# Mutating a nanobody against a BON domain protein

The target is a BON domain protein from Gimesia, and the sequence used here may be just one domain of it.

Target sequence: MKLQGEVKTELFTSPDNQLIAQVKRVLRSSGYAPLAKVRVMAVQGEVCLEGEVPTYFMKQLAQTHVLPIKGVRRLNNELNVDRQFHHLK

The binder is a nanobody (VHH) of 117 residues.

Starting design: QVQLQESGGGLVQPGGSLRLSCAASGSLSRYGNLGWYRQAPGKQRELVAAIENNGDLEYADSVKGRFTISRDNAKNTVYLQMNSLKPEDTAVYYCTARLRVNMRKYWGQGTQVTVSS

Predicted complex (target, then binder):
Amino acid sequence: MKLQGEVKTELFTSPDNQLIAQVKRVLRSSGYAPLAKVRVMAVQGEVCLEGEVPTYFMKQLAQTHVLPIKGVRRLNNELNVDRQFHHLK
Amino acid sequence: QVQLQESGGGLVQPGGSLRLSCAASGSLSRYGNLGWYRQAPGKQRELVAAIENNGDLEYADSVKGRFTISRDNAKNTVYLQMNSLKPEDTAVYYCTARLRVNMRKYWGQGTQVTVSS
């Protein structure tokens, strides 16, 4: 049972961490700057998004991009809409 | 079931330093995302710093380079080292943690930080 360094490395590159990385890649590739700052947590396919977005449209856009990612079984969309950027219609 | 207890707040002069501590009930391994928020009078609560589930660190732009979030798993404690404090940092600081089993976010009671000469 000698998996010490490898086991700890695997925790940082675990399936959950790999899913977090994929979700972040998808959000950063969207072209919308606020989505690049979204915080992500994942546990066994359940994903949570935290952060600020300027509009409800962008909150929905984040969800639309994340839900189809392979491995996402449930999405908790905890993004807050910050009305200070509410000049977009 | 989840308890977060902040400490280390107080009055400090501009340019000074404080270290906030957040003692969590149970092991820190119970949580994914950990963080600090603050709320100044008349303002919305805002993120200060976070440790994400994957280990990534995040800071609000207003505190980058001055504040450092860290954790001590042996003590089940999250820290916020605050250096070069400014009057604009005056706020109640809240510890947060998101529980892995239900994805719910929990908050401490808050600790007051006042930066004034």

The site on the target spans a helical surface bearing Ile20 and Lys24 and neighboring strands bearing Arg39, Met41, Val43, Glu46, Cys48 and Glu50. Residues are numbered sequentially along each chain, without an antibody numbering scheme.

Every structure and every effect on binding described here is a computed estimate, plausible but never measured. Each step makes one mutation in the running best, which at first is the starting design.

1. What does E52Y do in CDR2? The binder's Glu52 forms a salt bridge with the target's Lys24, lies against Arg39 and hydrogen-bonds to the backbone of Val40. The mutation is predicted to impair binding severely and is dropped. The complex can no longer be modelled with confidence, so there are no new contacts to trust. A bulky, neutral ring is probably a poor substitute for a carboxylate beside two positive side chains.

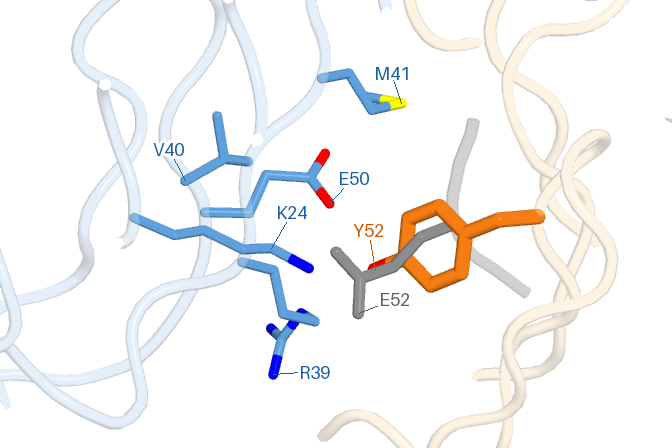
E52Y is shown near the target's Lys24, Arg39 and Val40, with the old side chain gray, the new one orange and target residues blue. The close-ups each come from a single predicted structure, whose polar contacts are dashed; a bond that most other predictions lack is treated as absent in the text.

2. How does R98T fare in CDR3? The binder's Arg98 rests against the target's Met41, Cys48 and Glu50, pairing with the charge of Glu50. This variant comes out far behind in the prediction, so arginine stays. Threonine still meets Met41 and hydrogen-bonds to Glu50, but the salt bridge and the Cys48 contact are gone, as is the bond from the binder's Glu52 to the target's Val40 backbone. Arginine's length and charge both seem useful here, though this step cannot separate them.

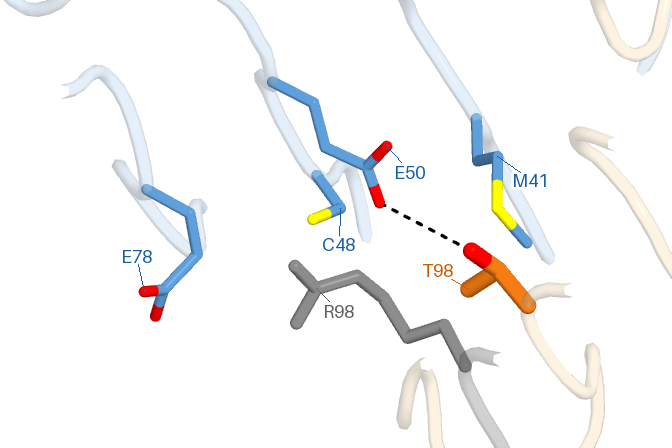
R98T is shown with the target's Met41, Cys48, Glu50 and Glu78.

3. What follows from E58Q in CDR2? The binder's Glu58 lies against the target's Arg39 and forms a salt bridge with it. The mutation is predicted to improve binding and enters the running best. Glutamine keeps the packing against Arg39, hydrogen-bonds to it, and adds a hydrogen bond to the backbone of the target's Lys37. An amide can both donate and accept hydrogen bonds, whereas a carboxylate only accepts, and that versatility may outweigh the lost charge pair.

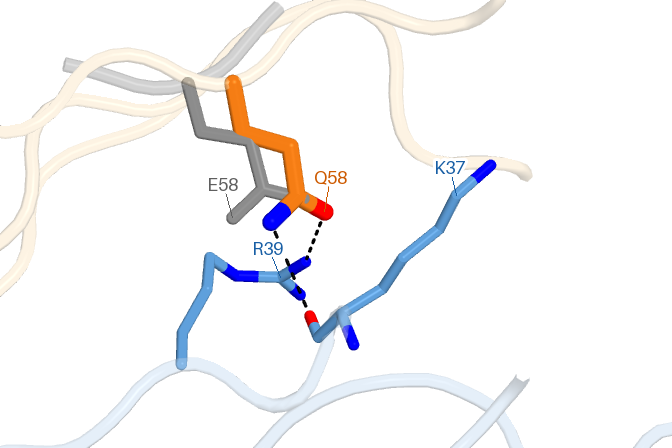
E58Q is shown with the target's Lys37 and Arg39.

4. What is the effect of N53S, also in CDR2? The binder's Asn53 sits against the target's Ile20 and Met41. The predicted effect is positive, and the running best now carries both E58Q and N53S. Serine only grazes the target's Asn17, Ile20, Val40, Met41 and Ala42, so new contacts do not explain the gain. Perhaps the asparagine amide was awkwardly placed among mostly nonpolar neighbors, with no hydrogen bond to the target in return.

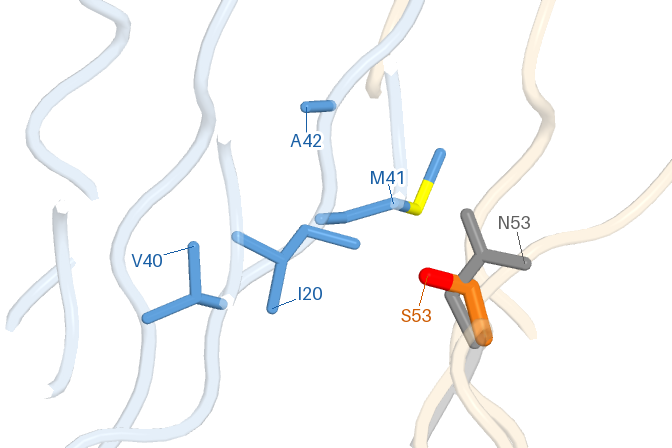
N53S is shown with the target's Ile20, Val40, Met41 and Ala42.

5. How does the interface respond to N33Y in CDR1? The binder's Asn33 touches the target's Met41 and hydrogen-bonds to Glu50. The mutation is predicted to be very damaging and is set aside. Tyrosine leans on Arg39 and Glu50 instead, giving up both the Met41 contact and the hydrogen bond. The ring is probably too large for the spot that the compact amide fills.

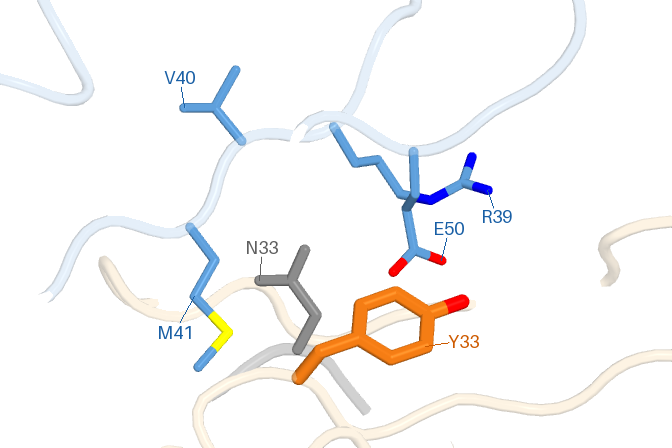
N33Y is shown with the target's Arg39, Val40, Met41 and Glu50.

6. What happens with Q58F? The binder's Gln58 hydrogen-bonds to the target's Arg39 and the Lys37 backbone, and also lies against Arg39. Phenylalanine is predicted to diminish binding, so glutamine remains. The ring keeps the packing against Arg39 but can make neither hydrogen bond, and the binder's framework residue Tyr37 loses its own bond to Arg39. Together with step 3, this suggests that the value of glutamine lies in its polar tip.

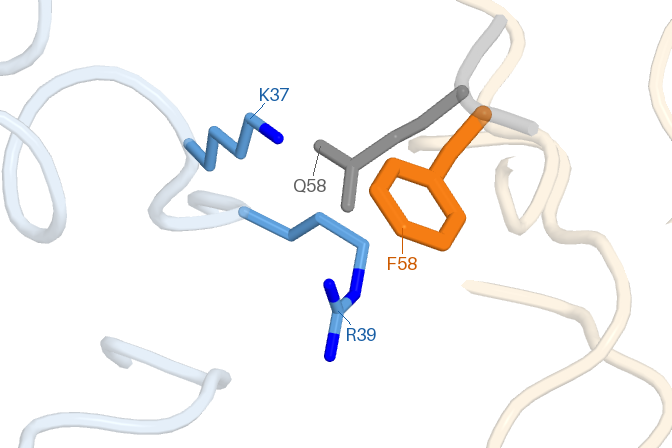
Q58F is shown with the target's Lys37 and Arg39.

7. What does E52Y do now that the binder has Ser53 and Gln58? Its Glu52 still pairs with the target's Lys24, touches Arg39 and bonds to the Val40 backbone. The variant falls far behind in the prediction and is discarded. As in step 1, no reliable arrangement of the complex emerges, so the nearby mutations do not appear to have made tyrosine any more suitable.

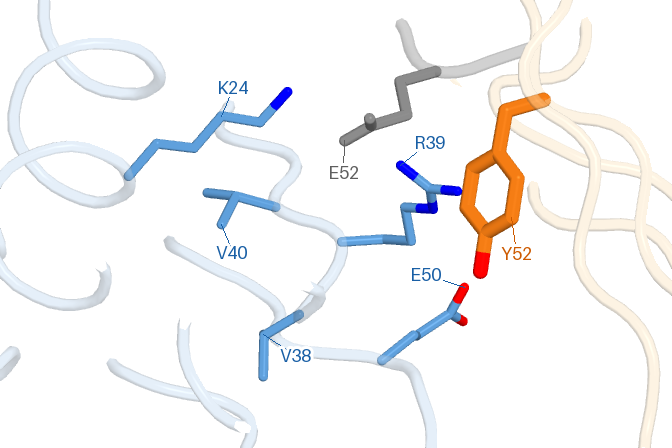
E52Y is shown with the target's Lys24, Val38, Arg39, Val40 and Glu50.

8. Where does S53I lead? The binder's Ser53 has only glancing contact with the target's Asn17, Ile20 and Val40 to Ala42. Predicted binding is about the same, and serine is retained. Isoleucine settles against the target's Phe12 and Met41, while the binder's Arg100 gains contact with the target's Glu10, including a hydrogen bond to its backbone. These additions bring no net benefit. Since the larger isoleucine does about as well as serine, the gain in step 4 probably owes more to removing the amide than to shrinking the side chain.

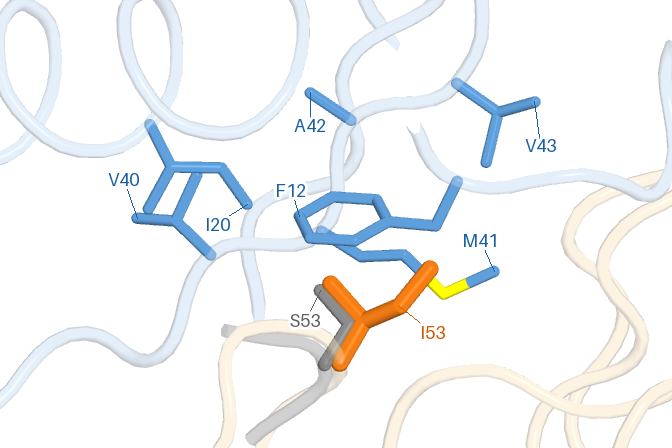
S53I is shown with target residues including Phe12, Ile20 and Met41.

9. What comes of D56E in CDR2? The binder's Asp56 forms a salt bridge with the target's Lys24. The mutation is predicted to be tolerated, without a clear gain, and is not carried forward. The longer glutamate pairs with both Lys24 and the target's Arg28. Charge pairs on a protein surface compete with water, which may be why the added one makes so little difference.

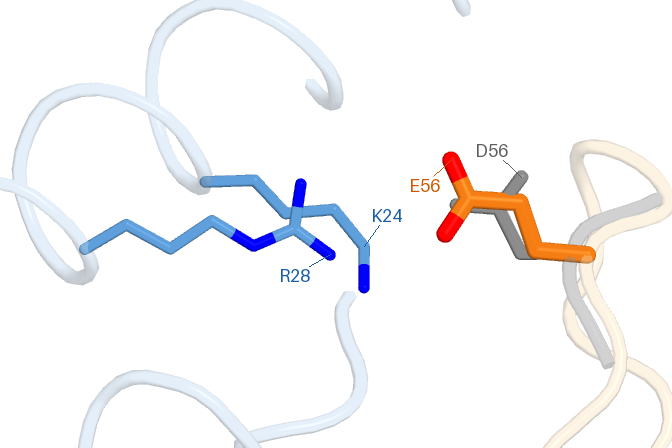
D56E is shown with the target's Lys24 and Arg28.

10. How does L99Y play out in CDR3? The binder's Leu99 just brushes the target's Met41. The prediction is essentially unchanged, and leucine stays. Tyrosine has the same faint contact with Met41, which suggests that this side chain lies mostly outside the interface.

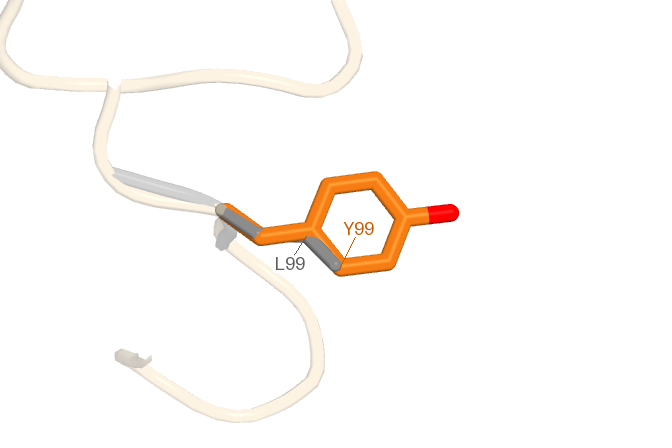
L99Y is shown with no target residue close enough to be drawn.

11. What does N33R bring to CDR1? The binder's Asn33 lies against the target's Met41 and hydrogen-bonds to Glu50. The predicted effect is strongly negative, and asparagine is kept. The binder has no dependable placement on the target, so the cause can only be inferred. Arginine could in principle pair with Glu50, but like tyrosine it is much larger than asparagine, and it would bring positive charge near the target's Arg39.

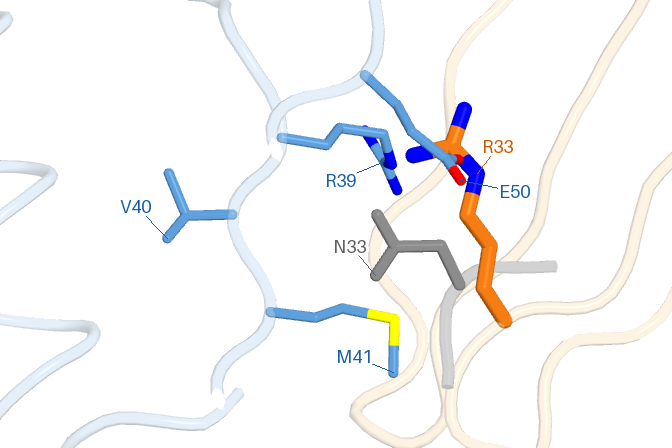
N33R is shown with the target's Arg39, Val40, Met41 and Glu50.

12. What about M103F in CDR3? In the running best, the binder's Met103 lies across the target's Met41, Val43, Glu46 and Asn76. The variant comes out about level in the prediction and is not adopted. Phenylalanine keeps those contacts and also reaches the target's Val47 and Cys48. Either large nonpolar side chain seems to cover this strand surface adequately.

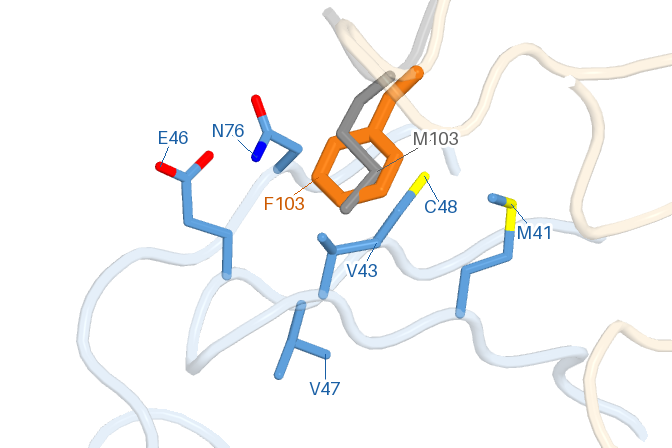
M103F is shown with the target's Met41, Val43, Glu46, Val47, Cys48 and Asn76.

13. What is the result of K105R in CDR3? The binder's Lys105 is only marginally in contact with the target's Glu50 in the running best. Predicted binding hardly moves, so lysine remains. Arginine forms a salt bridge with Glu50 but also comes close to the like charge of the target's Arg39. Elsewhere, the binder's Tyr37 gains a hydrogen bond to the target's Glu52. The attraction and repulsion may roughly cancel.

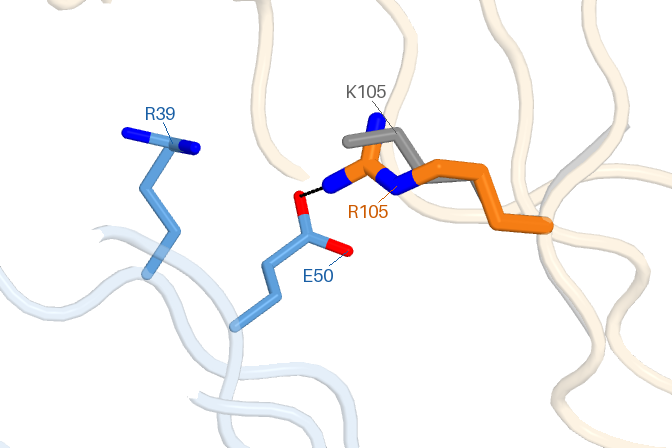
K105R is shown with the target's Arg39 and Glu50.

14. How does M103N compare? The binder's Met103 covers the target's Met41, Val43, Glu46 and Asn76. This mutation is predicted to diminish binding sharply and is left behind. Asparagine hydrogen-bonds to the Glu46 backbone and touches Cys48, but no longer covers Met41, Val43 or Asn76. Given that phenylalanine is tolerated, the likely requirement is nonpolar bulk, which a backbone hydrogen bond does not replace.

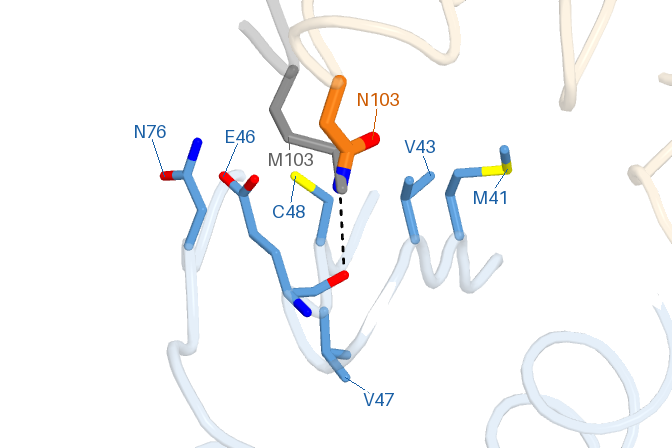
M103N is shown with target residues including Met41, Val43, Glu46 and Cys48.

15. What does R100K change in CDR3? The binder's Arg100 rests on the target's Met41 and Val43. The predicted effect is neutral, and the running best keeps arginine. Lysine lies against the same residues. The contact probably depends on the long hydrocarbon stem that the two side chains share more than on the shape of the charged tip.

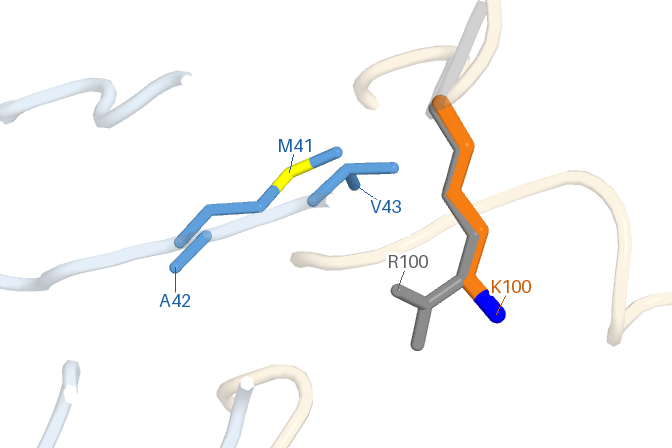
R100K is shown with the target's Met41, Ala42 and Val43.

16. What follows from D56Q? The binder's Asp56 pairs with the charge of the target's Lys24. The mutation is predicted to be tolerated but offers no advantage, so aspartate stays. Glutamine loses the salt bridge and only skims Lys24. With step 9, this suggests that charge pairing from position 56 contributes little, perhaps because the binder's Glu52 already engages Lys24.

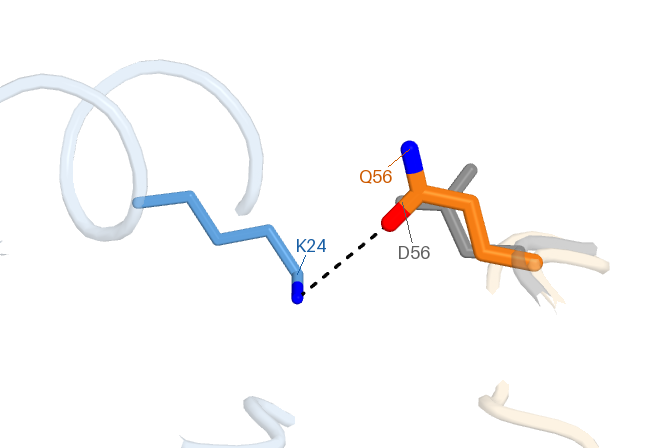
D56Q is shown with the target's Lys24.

17. How does E52S fare? The binder's Glu52 links the target's Lys24, Arg39 and Val40 backbone. Serine is predicted to impair binding and is not kept. It makes only faint contact with Arg39, and the Lys24 salt bridge disappears. The binder's Ser53 takes over the bond to the Val40 backbone and its Ala50 meets Arg39, but its Gln58 no longer packs against Arg39 and its Arg100 leaves Val43. Both a small and a large neutral replacement lose ground, so glutamate's charge and reach probably matter, with tyrosine's bulk adding a further penalty.

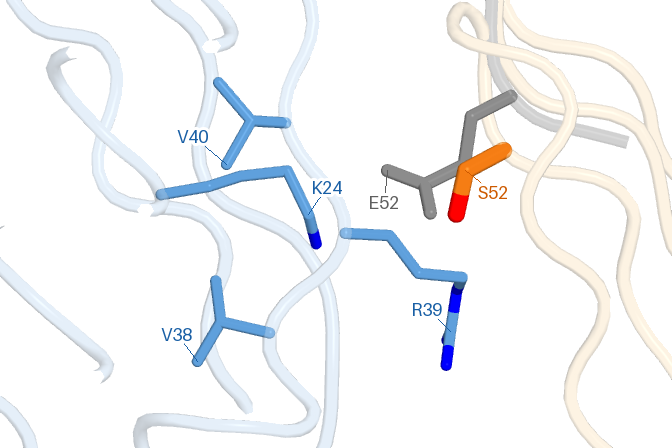
E52S is shown with the target's Lys24, Val38, Arg39 and Val40.

18. What happens with G32R in CDR1? The binder's Gly32 sits at the very edge of contact with the target's Met41. The mutation is predicted to be highly damaging, and glycine remains. The modelled complex is too uncertain to yield contacts. There may be no room for a long side chain here, or the loop may need a backbone shape that glycine adopts most easily.

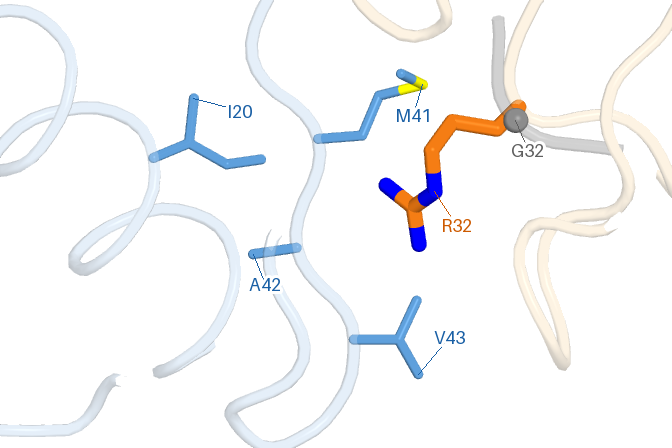
G32R is shown with the target's Ile20, Met41, Ala42 and Val43.

The best design overall is the one reached in step 4, carrying E58Q and N53S. It comes out far ahead of the starting design in the prediction, and its interface is modelled with confidence.

Final design: QVQLQESGGGLVQPGGSLRLSCAASGSLSRYGNLGWYRQAPGKQRELVAAIESNGDLQYADSVKGRFTISRDNAKNTVYLQMNSLKPEDTAVYYCTARLRVNMRKYWGQGTQVTVSS

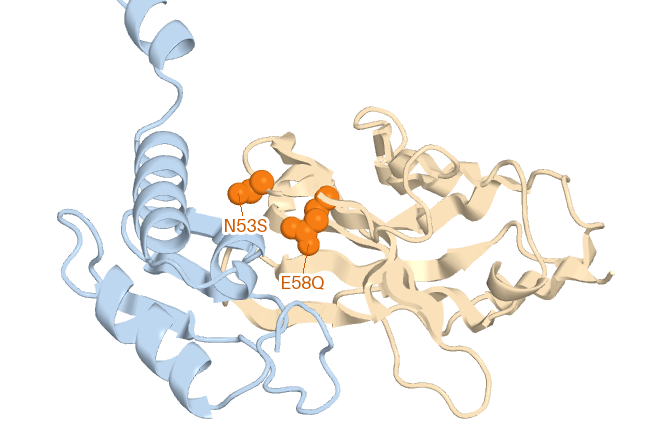
The whole final complex is shown with the target pale blue, the binder pale orange and the side chains changed by N53S and E58Q as orange spheres.

So what does this target want from a binder? Around the target's Lys24, Lys37 and Arg39, the predictions favor well-placed polar groups: glutamate at binder position 52 for the salt bridge and backbone bond, and glutamine at 58 to hydrogen-bond with both Arg39 and the Lys37 backbone. The binder's Tyr37 and Leu47 also meet Arg39, and its Asn54 touches Ile20, though these positions are untested.

Across the target's Met41, Val43, Cys48 and Glu50, the predictions favor nonpolar cover combined with polar partners for Glu50. That means a compact asparagine at binder position 33, a long, positive arginine at 98, and methionine or phenylalanine at 103. Arginine and lysine serve about equally at 100, and serine or isoleucine looks preferable to asparagine at 53. Positions 56, 99 and 105 accept the mutations tried without gaining from them.

The predictions argue against large side chains at binder positions 32 and 33, neutral replacements at 52, phenylalanine at 58, and short polar residues at 98 and 103. They also give little reason to add contacts for their own sake, since extra packing at 53 and 103 and extra salt bridges at 56 and 105 leave predicted binding about where it was.